# Shaping a minibinder for holo-[acyl-carrier-protein] synthase

Picture a phenylalanine on a helix, with arginines on either side. That was the landmark of our site on holo-[acyl-carrier-protein] synthase from Gammaproteobacteria. Every structure and binding effect here was computed, and none was measured.

Here is the target: MAVIIGIGVDIVDVNRIARLLDRFGYRFLRKILVEREFKAELSERRLAAYLAKQFAAKEAVSKALGTGVRAGVGFRSIKVLRDPYGKPYVELSGQAAEQAEMLGARFIHISLSDERDFAIAYATASSMI

And here is the 74-residue starting binder: QDDAWYGYSPEELEERAEEFLEEHGDEAKEVLKKYKENGNDYSALTEKELSIQDEFIMVFLPSNNPEIEAALYQ

Co-folded model of the target and the binder:
């Protein structure tokens, strides 16, 4: 029985996210984020970096769940939240939660980083903590 | 519900982008142009046009397809 069931990594160009935000605004943002993930009062650049991290994290988690596939694991079914100390964590719903259950993936761990032009996310899906 | 699906393999993402471009590419360009000409105002778009634009955005986001990139900058 595997402890690590899957891993995923994703890297995202912050400038590409910034262009999408500039052109499409809130409608683009809510395709990626649910209400609980919104952050108020960020500069345009900081919002682009934040959204790039959220996008990369959701992509990394979907890869860790092996869903190059199936059943439509969407961005809104993978929530990337922050605890009171700012540490990111993942909540799954809908099809993402169903996929994790089917695989026996009981824990999702993530780590996020960004640097000027890029955001990177790493995710594991595991049967044990 | 119009959730985007991002669990596709690289090959599936390319297929989705190519299918979208074959079926809606000209429409997507017209919708993007109309949107831009109206000052990036969603109220200028019909529900069908909004759906096409939303799908374009979601196909563009995971794809490195140059035709999708070019359509964005028209």
């Amino acid at each position: 029985m595997a402890v690590i069931i899957g891993i995923g990594v994703d890297i995202v160009d912050v400038n590409r996210i910034a262009r999408l935000l500039d052109r499409f605004g809130y409608r683009f943002l809510r395709k990626i984020l649910v209400e609980r993930e919104f952050k108020a009062e960020l500069s345009e650049r900081r919002l682009a970096a934040y959204l790039a991290k959220q996008f990369a994290a959701k992509e990394a988690v979907s890869k860790a769940l092996g869903t190059g596939v199936r059943a439509g694991v969407g961005f809104r079914s993978i929530k990337v939240l922050r605890d009171p100390y700012g540490k990111p964590y993942v909540e799954l719903s809908g099809q993402a939660a169903e996929q994790a259950e089917m695989l026996g993936a009981r824990f999702i761990h993530i780590s996020l980083s960004d640097e000027r032009d890029f955001a990177i996310a790493y995710a594991t899906a595991s049967s044990m903590i | 519900q119009d959730d985007a699906w991002y669990g596709y393999s690289p090959e599936e993402l390319e297929e989705r982008a190519e299918e979208f471009l074959e079926e809606h590419g000209d429409e997507a360009k017209e919708v993007l142009k109309k949107y831009k000409e109206n000052g990036n105002d969603y109220s200028a778009l019909t529900e069908k046009e909004l759906s096409i634009q939303d799908e374009f955005i979601m196909v563009f986001l995971p794809s490195n397809n140059p035709e999708i990139e070019a359509a964005l900058y028209q």

Mutations were always in the binder. Each design was built on, and compared with, the best so far, which we'll call the template.

## 1. D2L, Y8E, L32V

We begin in the binder's opening loop, where D2 formed a salt bridge with target K31 and Y8 grazed target G68 and V69. On helix 1, L32 met target R23 and F24. The design ranked lower, with no reliable pose to tell us why.

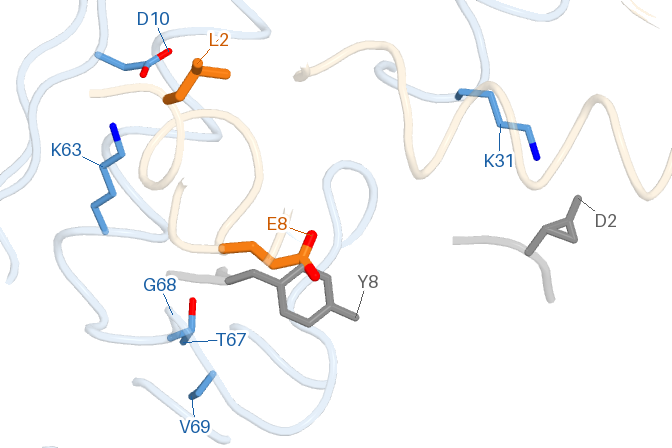
Y8E and D2L overlaid near target K31 and V69, with old side chains gray, new ones orange and target residues blue. Only one of the repeated predictions is pictured each time, with dashes for its possible hydrogen bonds; the description keeps to bonds found in a majority of the models.

## 2. W5L, Y35M, D54Q

Loop residue W5 had no steady partner. Y35, on helix 1, hydrogen-bonded to target R23's backbone, and D54, on helix 2, paired with target R27 and K31. These mutations were predicted to destabilize the complex greatly. The pose was uncertain, but removing an acid beside basic residues plausibly hurt.

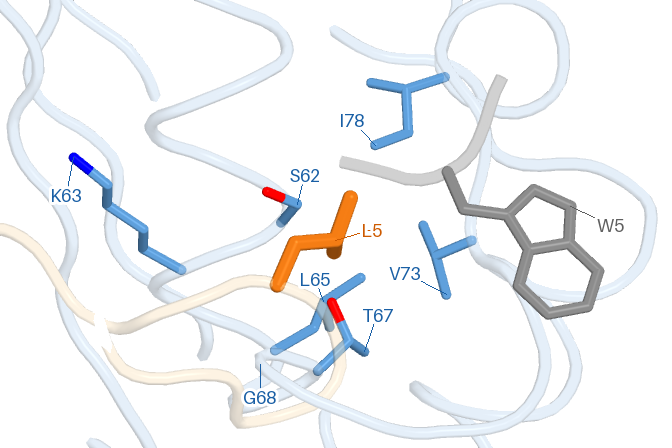
W5L overlaid near target S62, K63 and V73.

## 3. F60G, L61A

Both helix 2 residues bonded to target R16 through their backbones, and L61 nestled against target L20, F28 and F55. This pair ranked far lower and could not be placed confidently. Alanine may have underfilled that hydrophobic patch, while glycine tends to loosen helices.

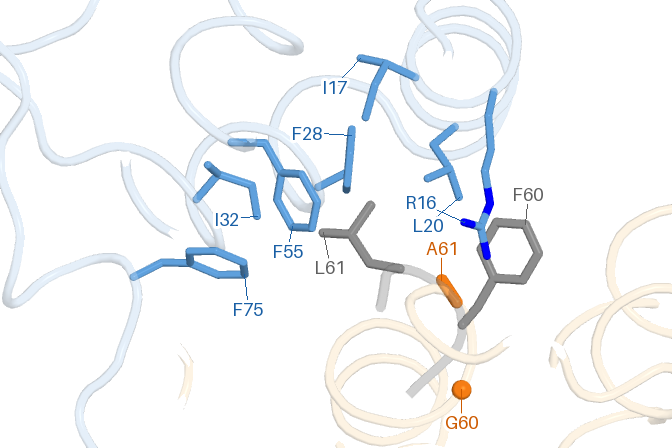
L61A and F60G overlaid near target R16, L20 and F28.

## 4. A4D, L13R, A71M

In the loop, A4 brushed target V73; L13 on helix 1 and A71 on helix 3 had no lasting contacts. The design ranked higher and became the template. In a shifted pose, R13 formed a salt bridge with target E59, despite target K63 nearby, and binder W5 packed against that glutamate too. These contacts probably helped, since D4 and M71 contacted little or nothing.

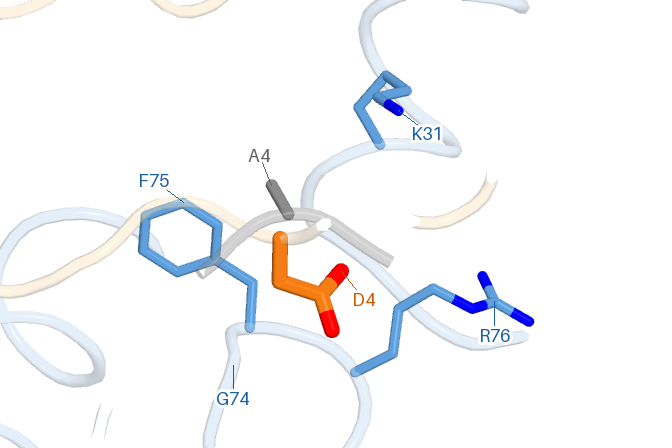
A4D beside target K31 and F75.

## 5. Y35F, D54E, L61M

Y35 bonded to target R23, D54 paired with target R27, and L61 occupied the hydrophobic patch. The combination ranked far lower, without a dependable pose. Even conservative swaps remove a hydroxyl or alter reach and shape, and any of these could have mattered.

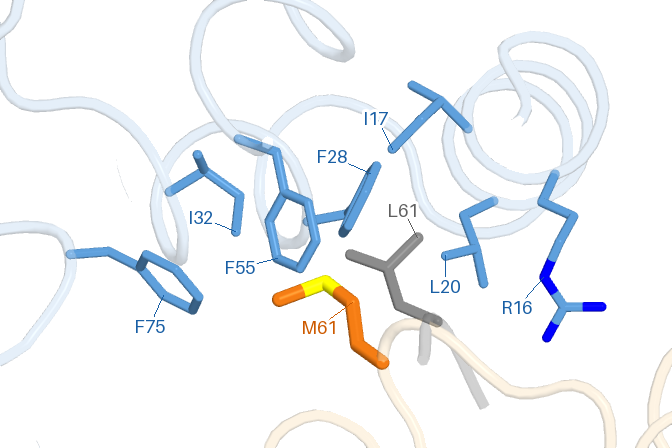
L61M overlaid near target L20, F28 and F55.

## 6. D3Q, M58I

Loop residue D3 skimmed target K31, while M58 on helix 2 rested against target K31 and F75. The ranking was essentially unchanged, so the template stayed. I58 kept only the lysine contact, and binder W5 stopped packing against target E59, suggesting that the lost contacts were dispensable.

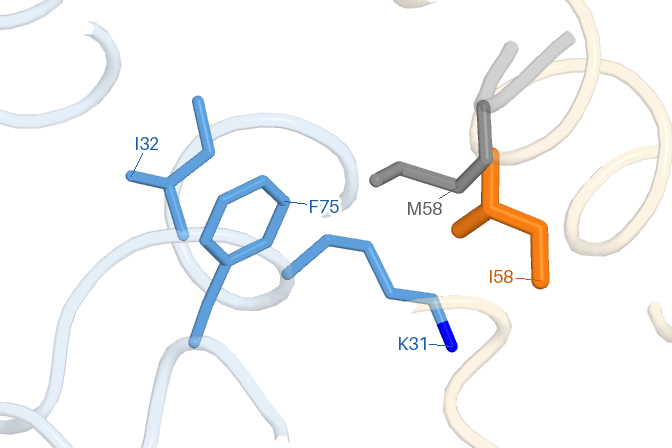
M58I beside target K31, I32 and F75.

## 7. F60D, L61I

By now F60 leaned on target R16 and L20, and L61 also reached target I17. The mutations were predicted to destabilize the complex severely, and no clear pose emerged. Perhaps aspartate weakened the helix, or isoleucine's branching fitted the patch poorly.

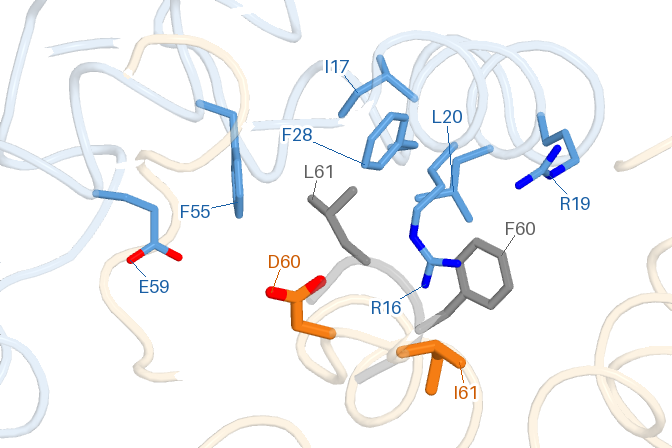
L61I and F60D overlaid near target R16, I17 and L20.

## 8. D2W, L72Y

D2 lightly touched target K31, and L72 on helix 3 lay against target R19, R23 and F24. This design ranked lower. It docked differently, with W2 on target R76 and Y72 hydrogen-bonded to target E59, apparently a poor exchange for the earlier arrangement.

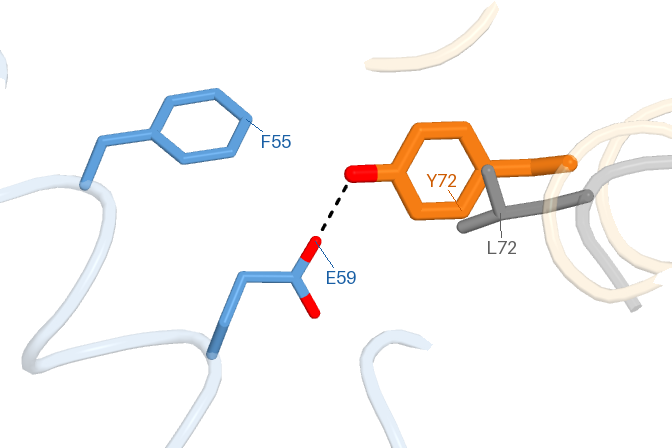
L72Y near target F55 and E59, with the old binder superimposed on the new pose.

## 9. D4H, W5L, F60E, Y73E

D4 grazed target K31 and F75, and W5 engaged target F55, E59 and F75. F60 met target R16 and L20, while Y73 on helix 3 hydrogen-bonded to target R19. The result ranked far lower. The pose moved, L5 had no steady partner, and binder R13 lost target E59, losses that may explain the drop.

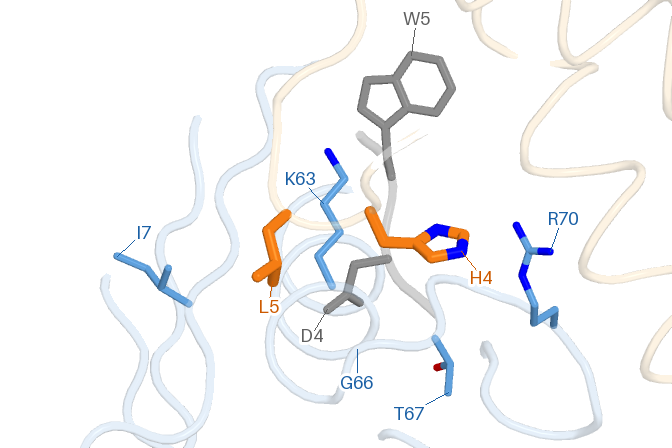
W5L and D4H near target K63 and R70, with the old binder superimposed.

## 10. W5Y, R13L

Both residues held target E59, W5 by a hydrogen bond and R13 by a salt bridge. Replacing them was predicted to destabilize the complex sharply. We have no trustworthy pose, but leucine cannot pair with an acid, a likely cost.

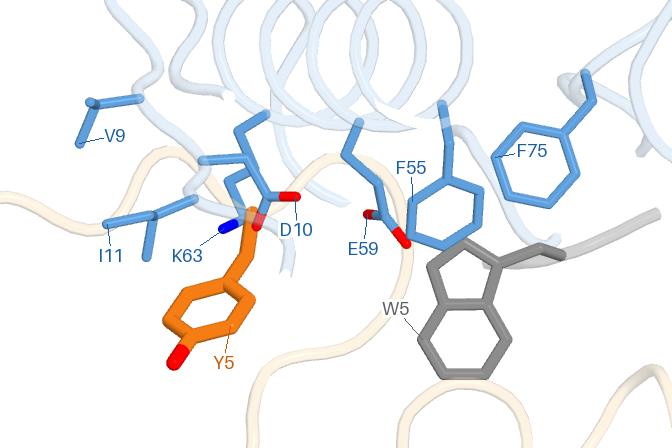
W5Y overlaid near target F55, E59 and F75.

## 11. G7I, R13T, E69I, Y73N

Loop residue G7 skirted target E59 and S62, and R13 paired with that glutamate. On helix 3, E69 paired with target R16 and Y73 bonded to target R19. The design ranked far lower, its pose unresolved. Giving up these polar contacts together may have been too much.

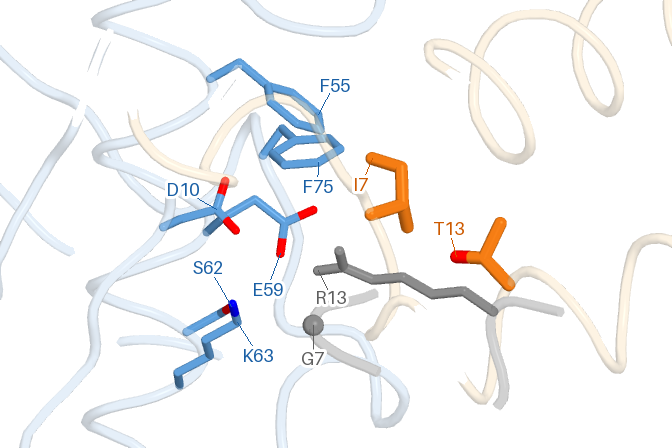
G7I and R13T overlaid near target E59 and S62.

## 12. L32E, K36R, F60A, E69L

On helix 1, L32 contacted target R23 and F24, and K36 touched the same arginine. F60 lay on target R16 and L20, and E69 paired with target R16. Together, the mutations were predicted to stabilize the complex, and all were carried forward.

E32 gained a salt bridge to target R23, though R36 put a like charge nearby. L69 lost the pairing with target R16, but A60 kept its backbone bond there and binder N64 added a hydrogen bond. We cannot credit any single mutation.

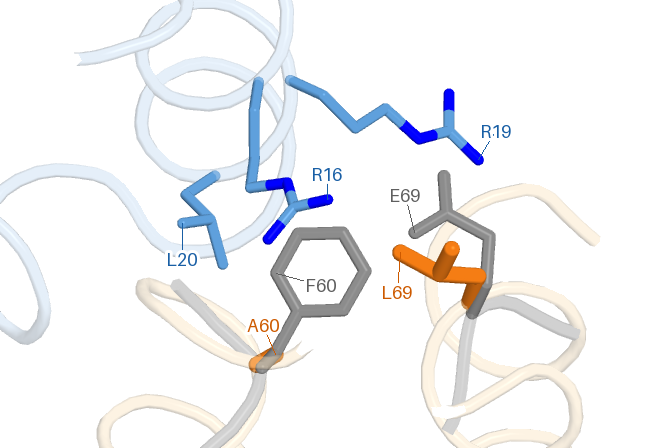
F60A and E69L beside target R16, R19 and L20.

## 13. D2F, A60L

D2 scarcely reached target K31, and A60 offered target R16 only its backbone. This pair ranked far lower. L60 gained packing against target L20, but the pose shifted and binder L72 and Q74 lost their backbone bonds to target R19, possibly outweighing that gain.

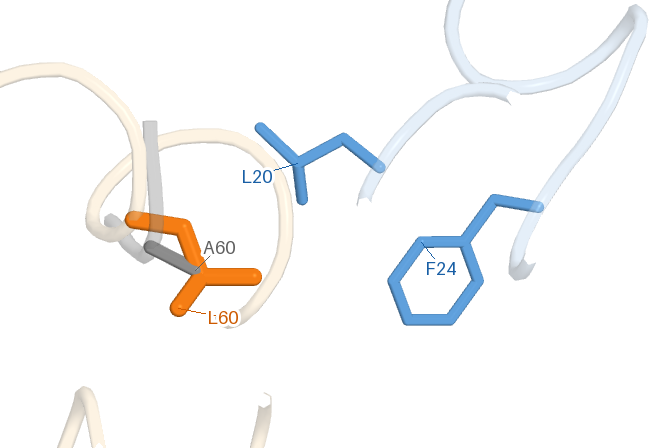
A60L beside target L20 and F24.

## 14. F56I, M71Y

F56 on helix 2 pressed against target F24, and M71's backbone bonded to target R23. A large destabilization of the complex was predicted. Without a credible pose, we can only suspect the loss of packing between aromatic rings.

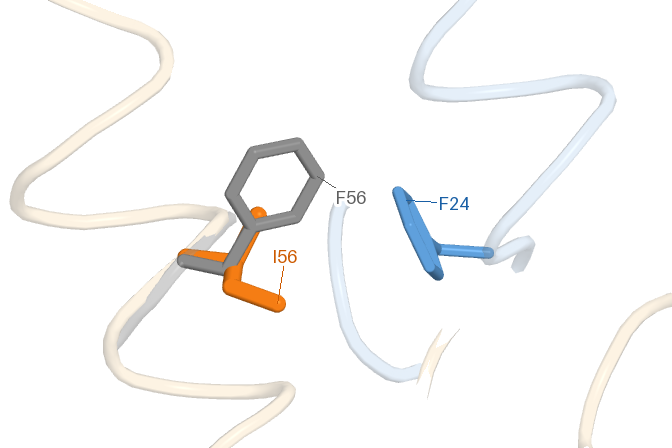
F56I overlaid near target F24.

## 15. M71I, Y73N

M71 had that same backbone bond, while Y73 rested on target R19. The design ranked far lower. In a different pose, I71 had no steady contact and N73 only brushed target R23 and F24, suggesting that helix 3 had helped position the binder.

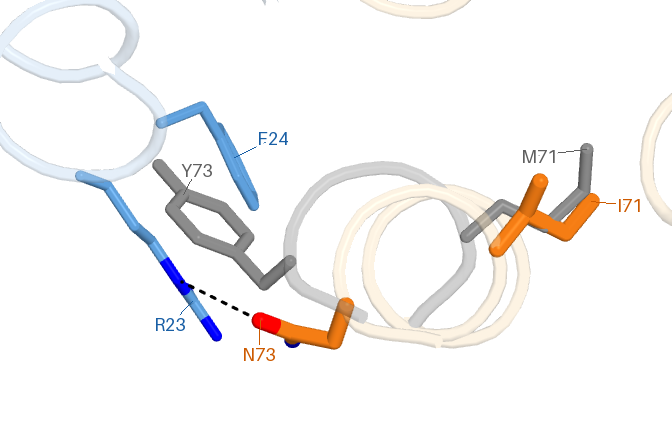
Y73N and M71I near target R23 and F24, with the old binder superimposed.

## 16. E32L, P62T

E32 paired with target R23 and touched target F24; P62 on helix 2 grazed target R16. This design ranked far higher and became the template. L32 kept the packing without the salt bridge, and T62 made only glancing contacts, so the contacts explain little. Leucine may have suited the aromatic ring better, or removing proline may have relaxed the helix.

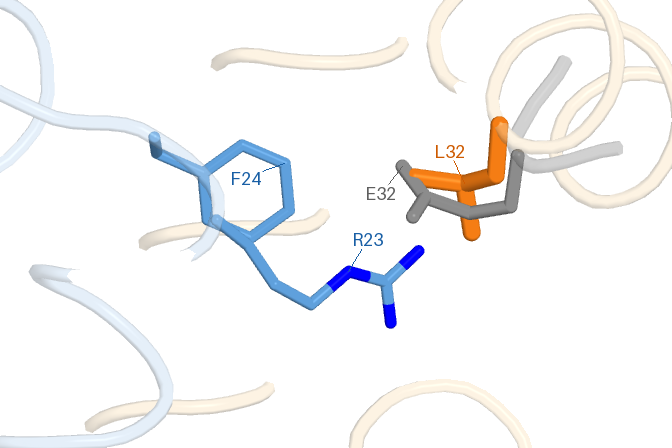
E32L beside target R23 and F24.

## 17. D4E, D54V, L61R, L69Y

D4 and L69 hardly met the target. D54 paired with target R27 and K31, and L61 sat among target L20, F28, I32, F55 and F75. The set was predicted to destabilize the complex heavily and gave no firm pose. Burying a charge and removing salt bridges were the likeliest problems.

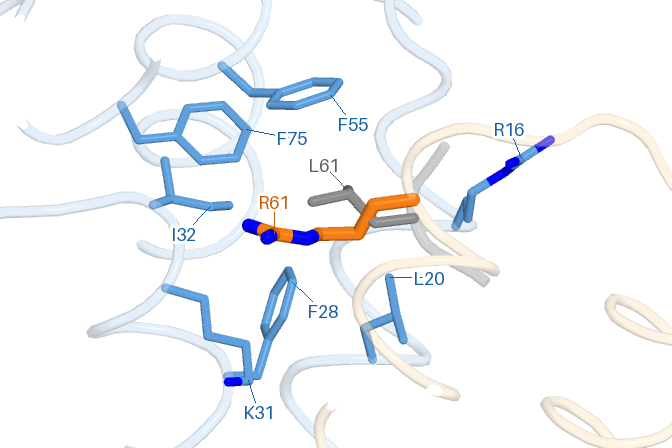
L61R overlaid near target F28, I32 and F55.

## 18. G7F, R13T, Y35L

G7 shared a backbone hydrogen bond with target V69, R13 paired with target E59, and Y35 engaged target R23 and F24. The design ranked far lower. As the pose shifted, F7 landed on target R30, while T13 and L35 lacked steady partners, probably because neither could reproduce its predecessor's polar contact.

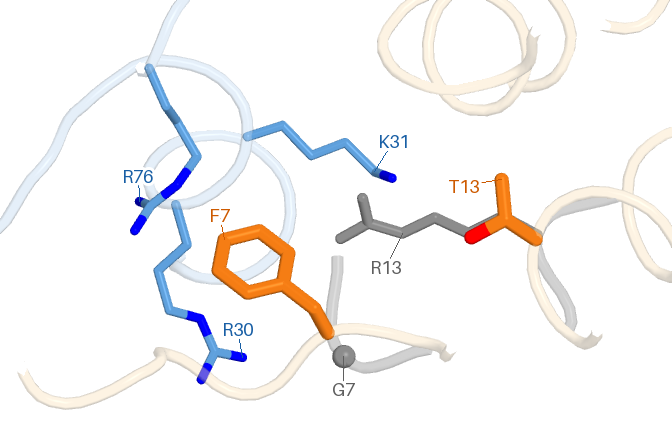
G7F and R13T near target R30, K31 and R76, with the old binder superimposed.

## 19. Y6E, G7D, L32Y, L50R

In the loop, Y6 bonded to the backbone of target K58 and E59, and G7 to that of target V69. L32 covered target F24, and L50 on helix 2 skimmed target R27. These mutations ranked far lower, leaving the pose uncertain. The acids may have dislodged the loop from beside the target's glutamate.

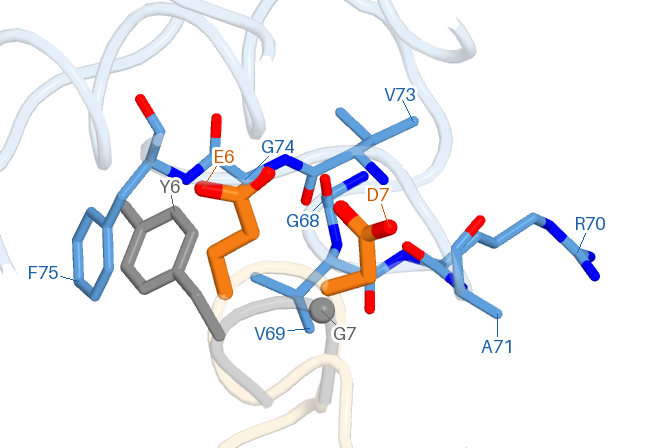
Y6E and G7D overlaid near target V69, G74 and F75.

## What the predictions favored

Design 16 was the best overall and ranked far higher than the start. It carried A4D, L13R, K36R, F60A, P62T, E69L and A71M.

Here is its sequence: QDDDWYGYSPEEREERAEEFLEEHGDEAKEVLKKYRENGNDYSALTEKELSIQDEFIMVALTSNNPEILAMLYQ

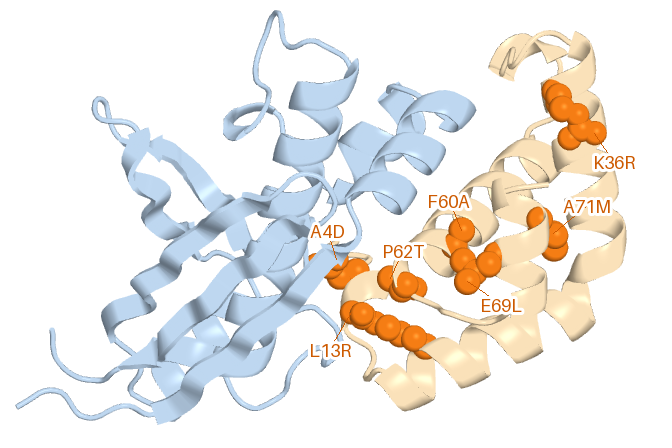
The final complex, with the target pale blue, the binder pale orange and side chains that differ from the start as orange spheres.

So what should you take away? The predictions favored a hydrophobic center, with binder L61 in the patch around target F28 and F55, and binder L32, F56 and I57 around target F24. Around it they favored complementary charges: aspartate at binder position 54 for target R27 and K31, and arginine at 13 for target E59.

Hydrogen bonds completed the modelled interface. Binder Y6, Y35 and Y42 reached the target's backbone, as did binder G7, while the binder's own backbone engaged target R16, R19 and R23.

Because mutations came in groups, these preferences remain inferences. Still, the predictions argued against replacing binder L61, neutralizing binder D54 or R13, enlarging binder G7, or stripping the aromatic rings from binder Y6, Y35, F56 and Y73.